Engineer: The target is glutaredoxin from a Thermoprotei archaeon.

Target sequence: MPSVSRIYIKIKGDGGYWYQTVRDWILYIKDLLEEEYSIEVSLIEDKSRDDMPEVYINDKFVFKGVPGEEGYLIELLKKELDNMFSRGVRKDQLGHQ

Starting antibody, heavy-chain then light-chain, each numbered sequentially: VH: QVQLVQSGAEVKKPGSSVKVSCKASGGTFRTLTISWVRQAPGQGLEWMGWILPSYRLTNYAQKFQGRVIITADESSNTAYMELNSLKSEDTAVYYCAKLPPGGYPGPEFDPIGFLLIWGQGTMVTVSS VL: DIVLTQTPLSLPVSLGDQASISCRSSQSFSDDDANPLFHWYLQKPGQSPKLLIYKASNRASGVPDRFSGSGSGTDFTLKISRVEAEDLGVYFCSQEFRIRSYTFGAGTKLELK

Modelled complex:
């Protein structure tokens, strides 16, 4: 069977309303990311932080807070995934180096 | 600035479908989440759903799930709302709109000045 | 489902009056939320709705300072300190919920006595 890279998206926060909002948004777009990057995404929840939600990909910090819209969330995650898979081509950018 | 211009009024029979268009101009369509909202005569506003055109990502209000289809064509900067199995209570003005974003500032972004614009509305009349 | 209850449904006024419109949500946010996802719109006759107040208390661009919003939890209020003729119309409250779903109140018609 072909090997598919597994990516861990971790959300840290207090488990409250904003934490749940960001978590649910990530789950909502999960299949879109899996298809585009040919990956499997596993969500890790960490409710030990009494603060705004923070999101990590493979333990690397990506953002803190609540993105204004789902499109902003997708672009933040894709920026990091592009770096991880050496994909440097996005709108308004030259190729990667 | 983004402007939202909708297709013209329509008269439909019960049981048919309607497809309303919403053309965006003067800005970035790709990351613009476009909502559809309707207003029956003399009534309040009802959110129907939204689309993020770049990813064809949709979210539908539970009331319209199964009857509404929201699509987009990036090449023409146009979003569409199709409502099926029309009934007389579907008579309304249908708006496309950019609604306020749900997030708030964090150290990774600062959502200054979000675009808040409504299309002019499209009257859809469903009568026997 | 979230239900927004606006009161009153009709608010007759004289020009220069103060006006107060209430909106109650069937589902509360946290009391510590500094940015409730609660918004106010004005719709004038024959026009599309226009945003007045976003996140409970922030005036949209170009909205006069006679408009103010307040509230938290389930209870939100829009106030107009001195009603002018251009303020007449229907006012809607709106609440946003997870996965960016929205709901609207039934509206409050601000009209001359």

Analyst: Every structure and binding effect discussed here is computed from structure-based prediction; none has been measured.

Engineer: Take heavy-chain N59L, in CDR-H2. How does that variant compare with the starting design?

Analyst: It matches the incumbent in silico, so the starting design stays. N59 only grazes the target's Y28, while L59 lies against that ring. Leucine is the greasier side chain, which probably explains the closer contact, but the extra packing brings no predicted gain.

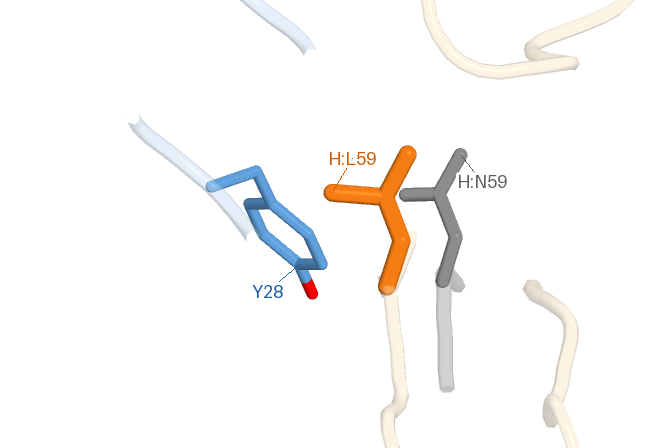
Close-up of heavy-chain N59L, with the old side chain in gray, the new one in orange and the target's Y28 in blue. Throughout, dashed lines are the polar contacts of just the one model drawn; the text goes by what most predictions agree on, which may be fewer bonds.

Engineer: Next, three swaps together: heavy-chain Y55K in CDR-H2, heavy-chain G106V in CDR-H3 and light-chain I99L in CDR-L3.

Analyst: This variant underperforms the incumbent in silico, and the starting design is kept. Y55 had packed against the target's L32, I74 and K78 and hydrogen-bonded to E75 and K78. I99 had rested on the target's D24 and W25, while G106 had no lasting contact. With all three changed, the model finds no binding arrangement it can trust. Lysine has no aromatic ring to cover L32 and I74, which may contribute, but the three swaps can't be separated here.

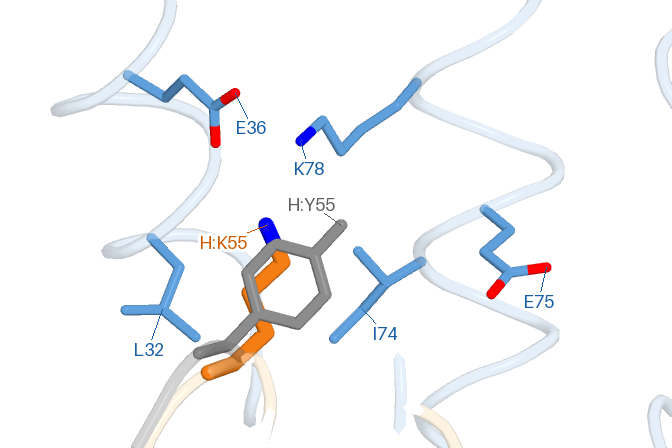
Close-up of heavy-chain Y55K with the target's L32, E36, I74, E75 and K78.

Engineer: What about heavy-chain P101M, in CDR-H3?

Analyst: In silico there is nothing to choose between this variant and the incumbent, which therefore remains. P101 packs on the target's G68. M101 reaches further, touching G68, E69 and E70, as might be expected of a longer, more flexible side chain. As with N59L, more contact doesn't mean better predicted binding.

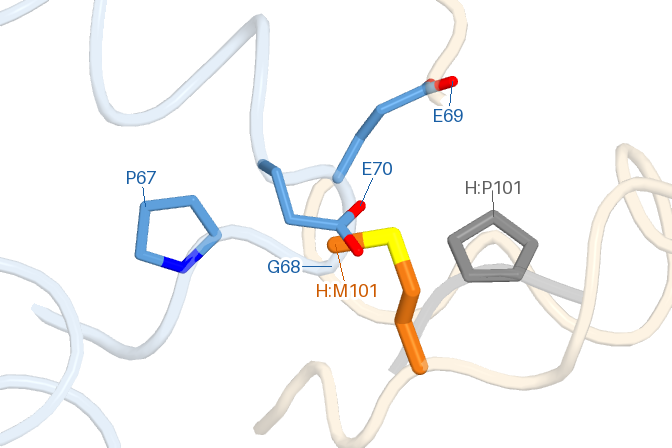
Close-up of heavy-chain P101M with the target's P67, G68, E69 and E70.

Engineer: Another group of three: heavy-chain Y55N in CDR-H2, heavy-chain G103P in CDR-H3 and light-chain R98E in CDR-L3.

Analyst: The incumbent survives, because this variant underperforms it in silico. Before the change, Y55 made the contacts already described, G103 brushed V66, P67 and G68, and R98 formed a salt bridge with the target's D24 and a hydrogen bond to Q20, despite the like charge of R23 nearby. Afterwards, no dependable interface is predicted. R98E would set a negative charge near D24 where a positive one had been, a likely source of repulsion. The share of each swap stays unknown.

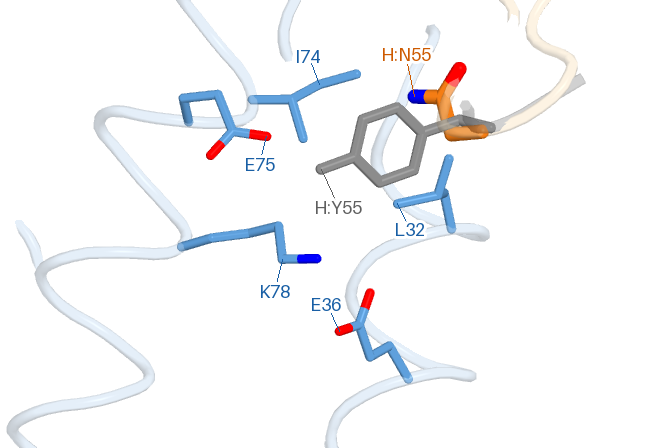
Close-up of heavy-chain Y55N, laid onto the earlier design's pose, with the target's L32, E36, I74, E75 and K78.

Engineer: Now heavy-chain L52H and L57Y, both in CDR-H2, with heavy-chain E108T in CDR-H3.

Analyst: Combined, they underperform in silico, and the starting design carries on. L52 had packed on the target's E70 and G71, L57 on Y28, and E108 on F63. The model can't place the altered binder with confidence, so there are no new contacts to read. Histidine is more polar than leucine and may suit the packing at 52 less well, but no single swap can be blamed.

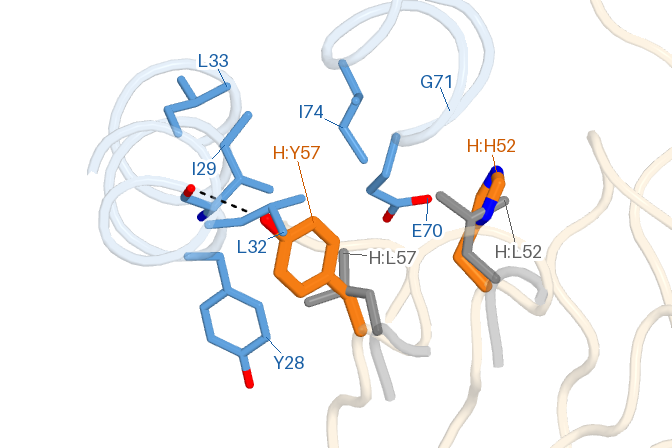
Close-up of heavy-chain L57Y and L52H with the target's Y28, I29, L32, L33, E70, G71 and I74.

Engineer: Heavy-chain L57D, in CDR-H2, changes position 57 alone. What happens?

Analyst: It underperforms the incumbent in silico, which keeps its place. L57 had packed on the target's Y28; with D57, the predicted interface is no longer reliable. A charged side chain is poorly suited to replace a greasy one against an aromatic ring, which is the likely reason. Since this is the only swap, the loss belongs to it.

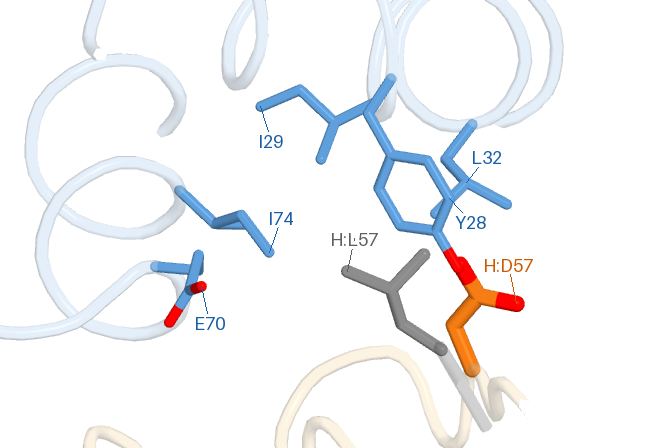
Close-up of heavy-chain L57D with the target's Y28, I29, L32, E70 and I74.

Engineer: And heavy-chain F109L, in CDR-H3?

Analyst: No real difference: the variant performs level with the incumbent in silico, and the incumbent stays. That is surprising from the contacts, since F109 packs on the target's V66, P67 and L76, whereas L109 makes only a glancing approach to G68. The listed contacts don't explain why so little changes.

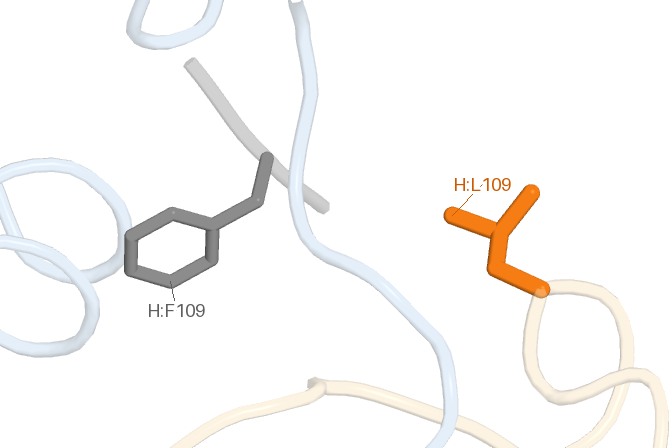
Close-up of heavy-chain F109L, with the old binder laid onto the new pose and no target residue close enough to be drawn.

Engineer: Light-chain I99L, in CDR-L3, now stands on its own. Where does it land?

Analyst: It outperforms the incumbent in silico and becomes the new one. I99 had packed on the target's D24 and W25; L99 keeps both and adds Y28. Nearby, light-chain R98 also comes to pack on Y17. The two side chains are equally greasy but differently branched, so the gain may come from a better fit. This result also makes I99L an unlikely culprit in the earlier group with Y55K and G106V.

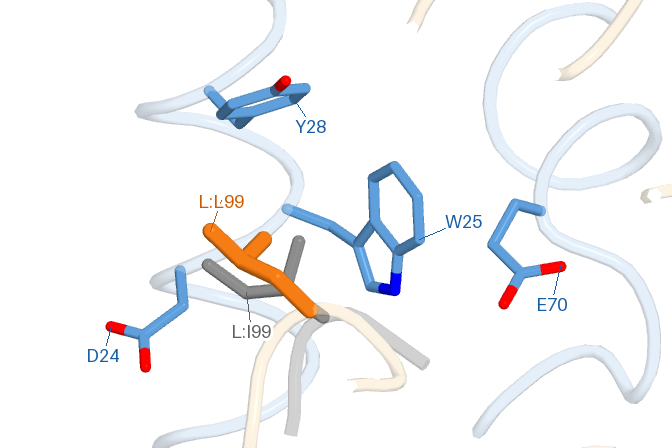
Close-up of light-chain I99L with the target's D24, W25, Y28 and E70.

Engineer: On that new incumbent, three CDR-H3 swaps in the heavy-chain: L99P, G102S and P107R.

Analyst: Together they outperform the incumbent in silico, and all three are carried forward. The visible change is at 102. G102 had merely skimmed the target's G68, whereas S102 packs on E69 and hydrogen-bonds to it through both backbone and side chain. Serine brings a hydroxyl that glycine lacks, which probably helps. Positions 99 and 107 have no lasting target contact before or after, but without separate variants the credit can't be assigned to S102 alone.

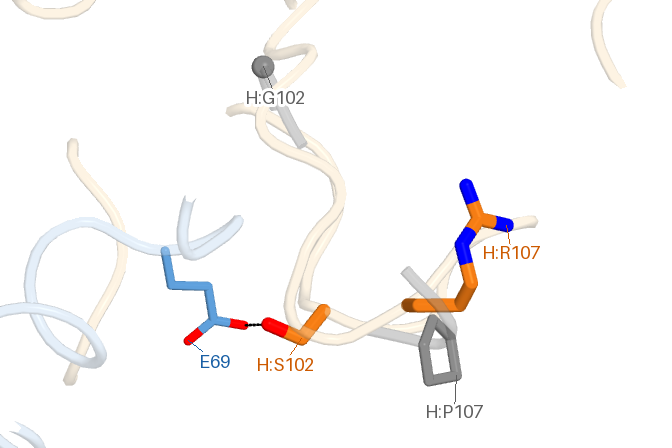
Close-up of heavy-chain G102S and P107R, with the old binder laid onto the new pose and the target's E69 drawn.

Engineer: Next group: heavy-chain R30K in CDR-H1, heavy-chain L52N in CDR-H2 and light-chain S30E in CDR-L1.

Analyst: By a wide margin, this variant underperforms in silico, so the incumbent is unchanged. R30 had only skirted the target's E75, and light-chain S30 had no steady partner. L52 was the one with firm packing, on E70 and G71. The new binder gets no trustworthy placement. Asparagine is polar and less able to supply leucine's greasy packing, a plausible contributor, though the trio can't be untangled.

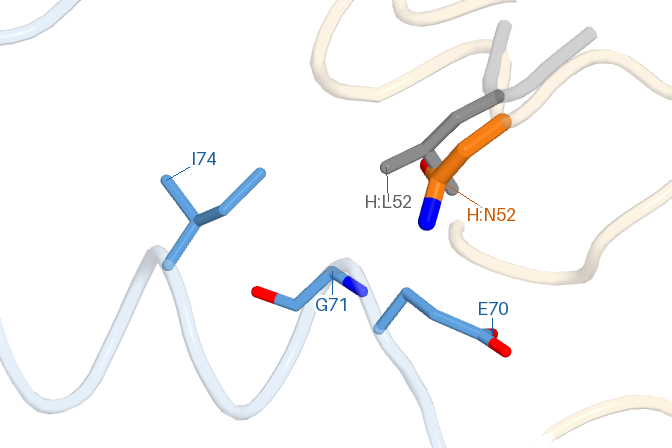
Close-up of heavy-chain L52N, laid onto the earlier design's pose, with the target's E70, G71 and I74.

Engineer: Then heavy-chain T31H in CDR-H1, heavy-chain L57F in CDR-H2 and light-chain F29L in CDR-L1.

Analyst: This one underperforms heavily in silico, and the incumbent holds. Two of the swaps look busy. H31 keeps a backbone-to-backbone hydrogen bond with the target's G71, adds one with E70, and packs on and hydrogen-bonds to E75, though T31's contacts with E69 are gone. F57 packs on Y28, I29, L32 and I74, where L57 had touched only Y28. Against that, F29 had packed on the target's Y17, and L29 has no steady contact. Losing an aromatic partner for Y17 may be part of the cost, but the contacts don't settle which swap does the damage.

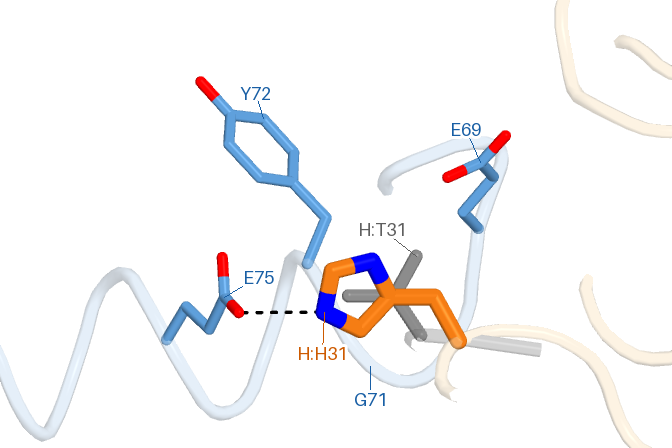
Close-up of heavy-chain T31H with the target's E69, G71, Y72 and E75.

Engineer: Heavy-chain G103S, in CDR-H3, puts a serine right beside S102. Does it matter?

Analyst: Hardly: it ties with the incumbent in silico and isn't adopted. Position 103 has no steady target contact with either residue. Elsewhere, the side chain of heavy-chain R107 gains a hydrogen bond to the backbone of the target's G68, yet the prediction doesn't improve. A small polar residue seems tolerated here, probably because the position does little at the interface.

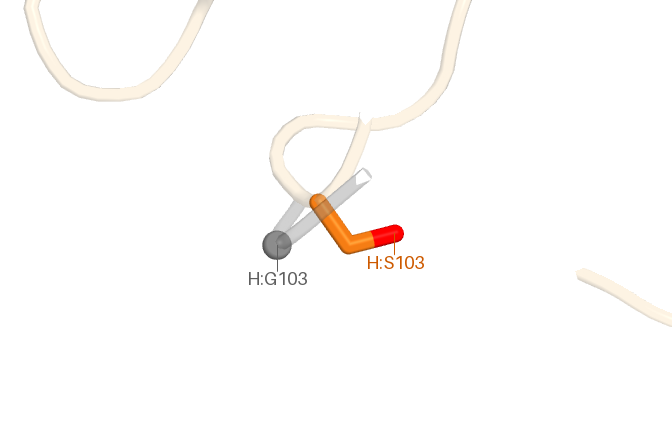
Close-up of heavy-chain G103S, with no target residue close enough to be drawn.

Engineer: Another three: heavy-chain L52K and Y55R, both in CDR-H2, and light-chain L37I in CDR-L1.

Analyst: The variant falls far behind; it underperforms in silico by a large margin, and the incumbent continues. Earlier, L52 packed on the target's E70 and G71, Y55 on L32 and I74, and light-chain L37 on Y17 and W18. None of this can be read with confidence afterwards. Two charged side chains replace packing residues in CDR-H2, which is the likeliest trouble, but L37I changed at the same time.

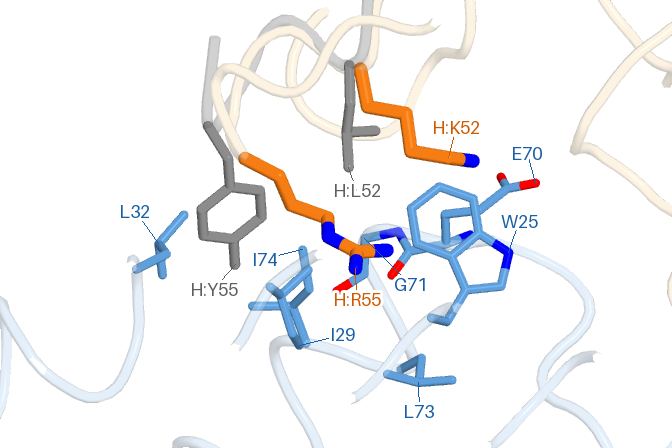
Close-up of heavy-chain Y55R and L52K, laid onto the earlier design's pose, with the target's W25, I29, L32, E70, G71, L73 and I74.

Engineer: Light-chain E96S, in CDR-L3, sits two residues from R98. What does it do?

Analyst: It outperforms by a wide margin in silico and becomes the incumbent. The odd part is that position 96 itself hardly meets the target: both E96 and S96 just graze Y17. The change shows at light-chain R98, whose side chain gains hydrogen bonds to T21 and to the backbone of Y17, while its own backbone gains one to W25. Removing a nearby negative charge may leave the arginine freer to engage the target. There are losses too: heavy-chain T31 gives up its packing on E69 and its backbone hydrogen bond with G71, and heavy-chain W50 leaves W25.

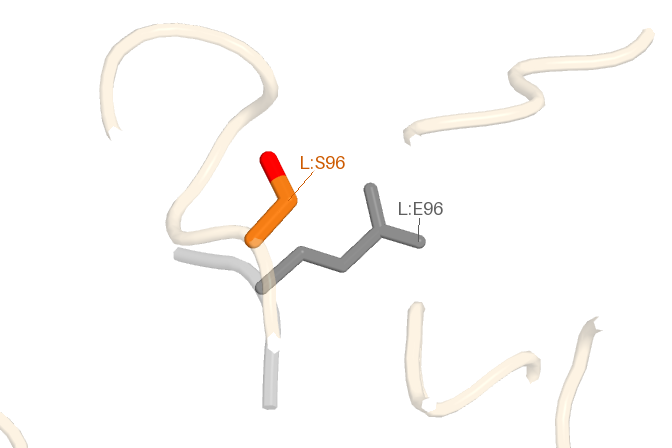
Close-up of light-chain E96S, with no target residue close enough to be drawn.

Engineer: With that in place, heavy-chain I112Q, in CDR-H3?

Analyst: It performs on a par with the incumbent in silico, so nothing is carried forward. I112 had brushed the target's G68, and Q112 has no steady contact. Little was at stake here, which probably explains why a polar residue does no predicted harm.

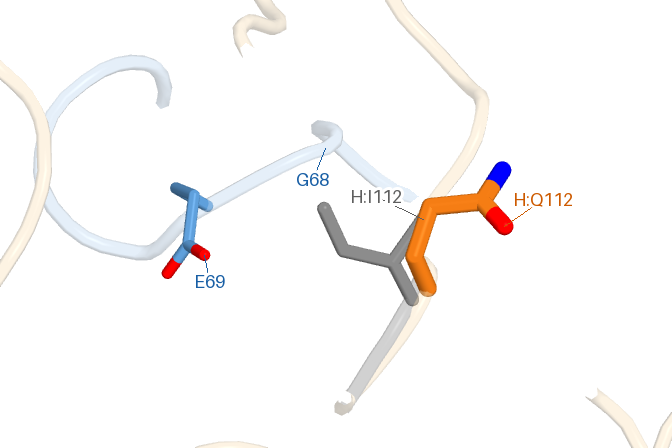
Close-up of heavy-chain I112Q with the target's G68 and E69.

Engineer: Heavy-chain Y55V, in CDR-H2, tests position 55 without companions. The outcome?

Analyst: It underperforms the incumbent by a long way in silico and is dropped. V55 still packs on the target's L32 and I74, but the packing on K78 and the hydrogen bond to E75 disappear. The whole pose shifts as well: heavy-chain E108 loses its backbone hydrogen bond with G68, light-chain L99 leaves W18, and light-chain R100 no longer packs on E70. Valine has neither tyrosine's ring nor its hydroxyl, so greasiness alone seems insufficient here.

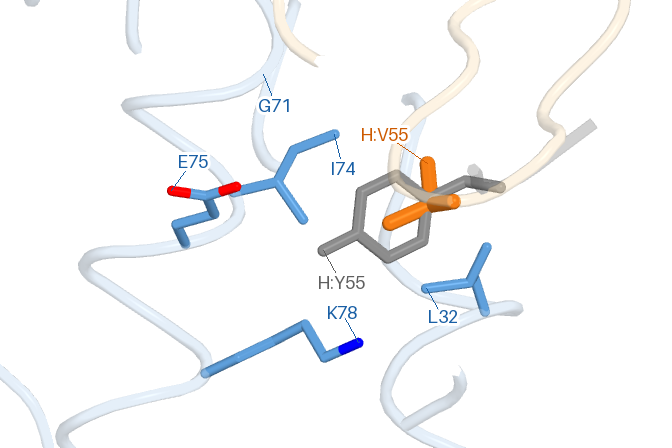
Close-up of heavy-chain Y55V with the target's L32, G71, I74, E75 and K78.

Engineer: And light-chain R98L, in CDR-L3?

Analyst: That swap underperforms severely in silico, leaving the incumbent in place. R98 had packed on the target's Y17, Q20 and T21, with side-chain hydrogen bonds to Q20, T21 and the backbone of Y17, and backbone ones to Y17 and W25. L98 simply packs on W25. Some contacts appear elsewhere: heavy-chain L57 packs on Y28, T58 makes a backbone hydrogen bond to Y28, and F109 packs on K64. Light-chain L99 loses W18, however, and R100 loses W25 and Y28. Leucine can't form arginine's side-chain hydrogen bonds, the probable heart of the loss.

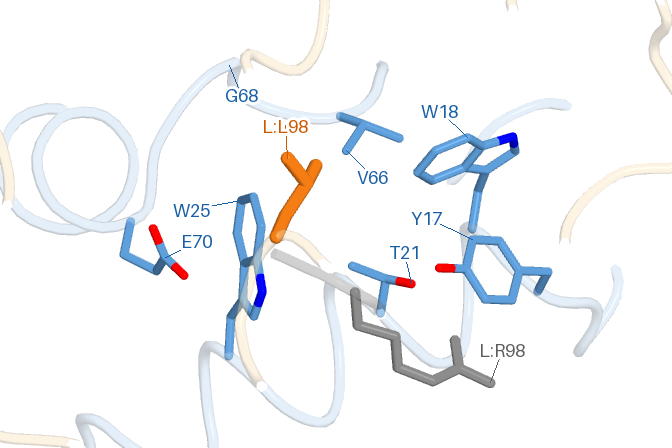
Close-up of light-chain R98L with the target's Y17, W18, T21, W25, V66, G68 and E70.

Engineer: So which design is the overall best?

Analyst: The incumbent created by light-chain E96S. It also carries light-chain I99L and heavy-chain L99P, G102S and P107R, and it outperforms the starting design by a wide margin in silico.

Final design: VH: QVQLVQSGAEVKKPGSSVKVSCKASGGTFRTLTISWVRQAPGQGLEWMGWILPSYRLTNYAQKFQGRVIITADESSNTAYMELNSLKSEDTAVYYCAKPPPSGYPGREFDPIGFLLIWGQGTMVTVSS VL: DIVLTQTPLSLPVSLGDQASISCRSSQSFSDDDANPLFHWYLQKPGQSPKLLIYKASNRASGVPDRFSGSGSGTDFTLKISRVEAEDLGVYFCSQSFRLRSYTFGAGTKLELK

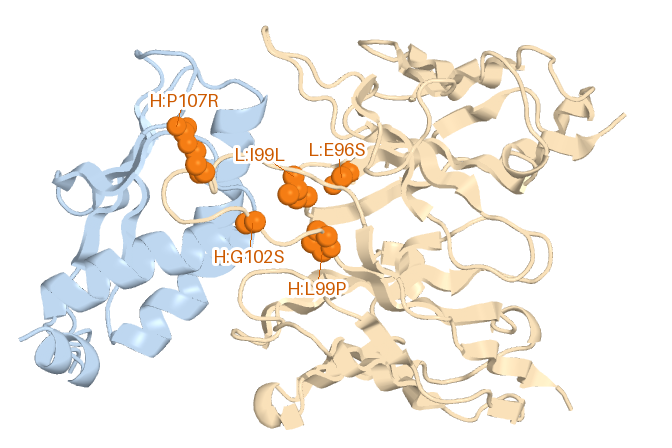
The whole final complex, with the target in pale blue, the binder in pale orange and the side chains that differ from the start as orange spheres.

Engineer: What does this target want from a binder?

Analyst: The predictions favor two anchors above all. Heavy-chain position 55 wants tyrosine, which packs on the target's L32, I74 and K78 and hydrogen-bonds to E75. Valine alone fares far worse, and variants carrying lysine, asparagine or arginine there also fall behind, though always with other swaps. Light-chain position 98 wants arginine, for its hydrogen bonds around Y17, Q20 and T21. Leucine alone is a severe loss, and glutamate appears only in a losing group.

Around them, the predictions favor greasy and aromatic side chains. Light-chain L99 suits W18 and W25, and improves on isoleucine by itself. Light-chain F29 and L37 face Y17 and W18, and heavy-chain L52 packs on G71; every variant that changes one of these loses, but never in isolation. Heavy-chain 57 should not be aspartate; tyrosine and phenylalanine there remain unresolved. Two charge pairs in the final model, heavy-chain R30 with E75 and light-chain R100 with E70, look worth keeping, though neither has been tested alone.

Engineer: And what should be avoided?

Analyst: The predictions speak against a negative charge at light-chain 96, close to R98, and against giving up the tyrosine or arginine anchors. Heavy-chain S102 is promising against E69, but it arrived with two other swaps. Heavy-chain 59, 101, 103, 109 and 112 tolerate the single swaps tried, so they offer freedom rather than leverage. Finally, added contacts are a poor guide by themselves: N59L and P101M both gain packing without any predicted benefit.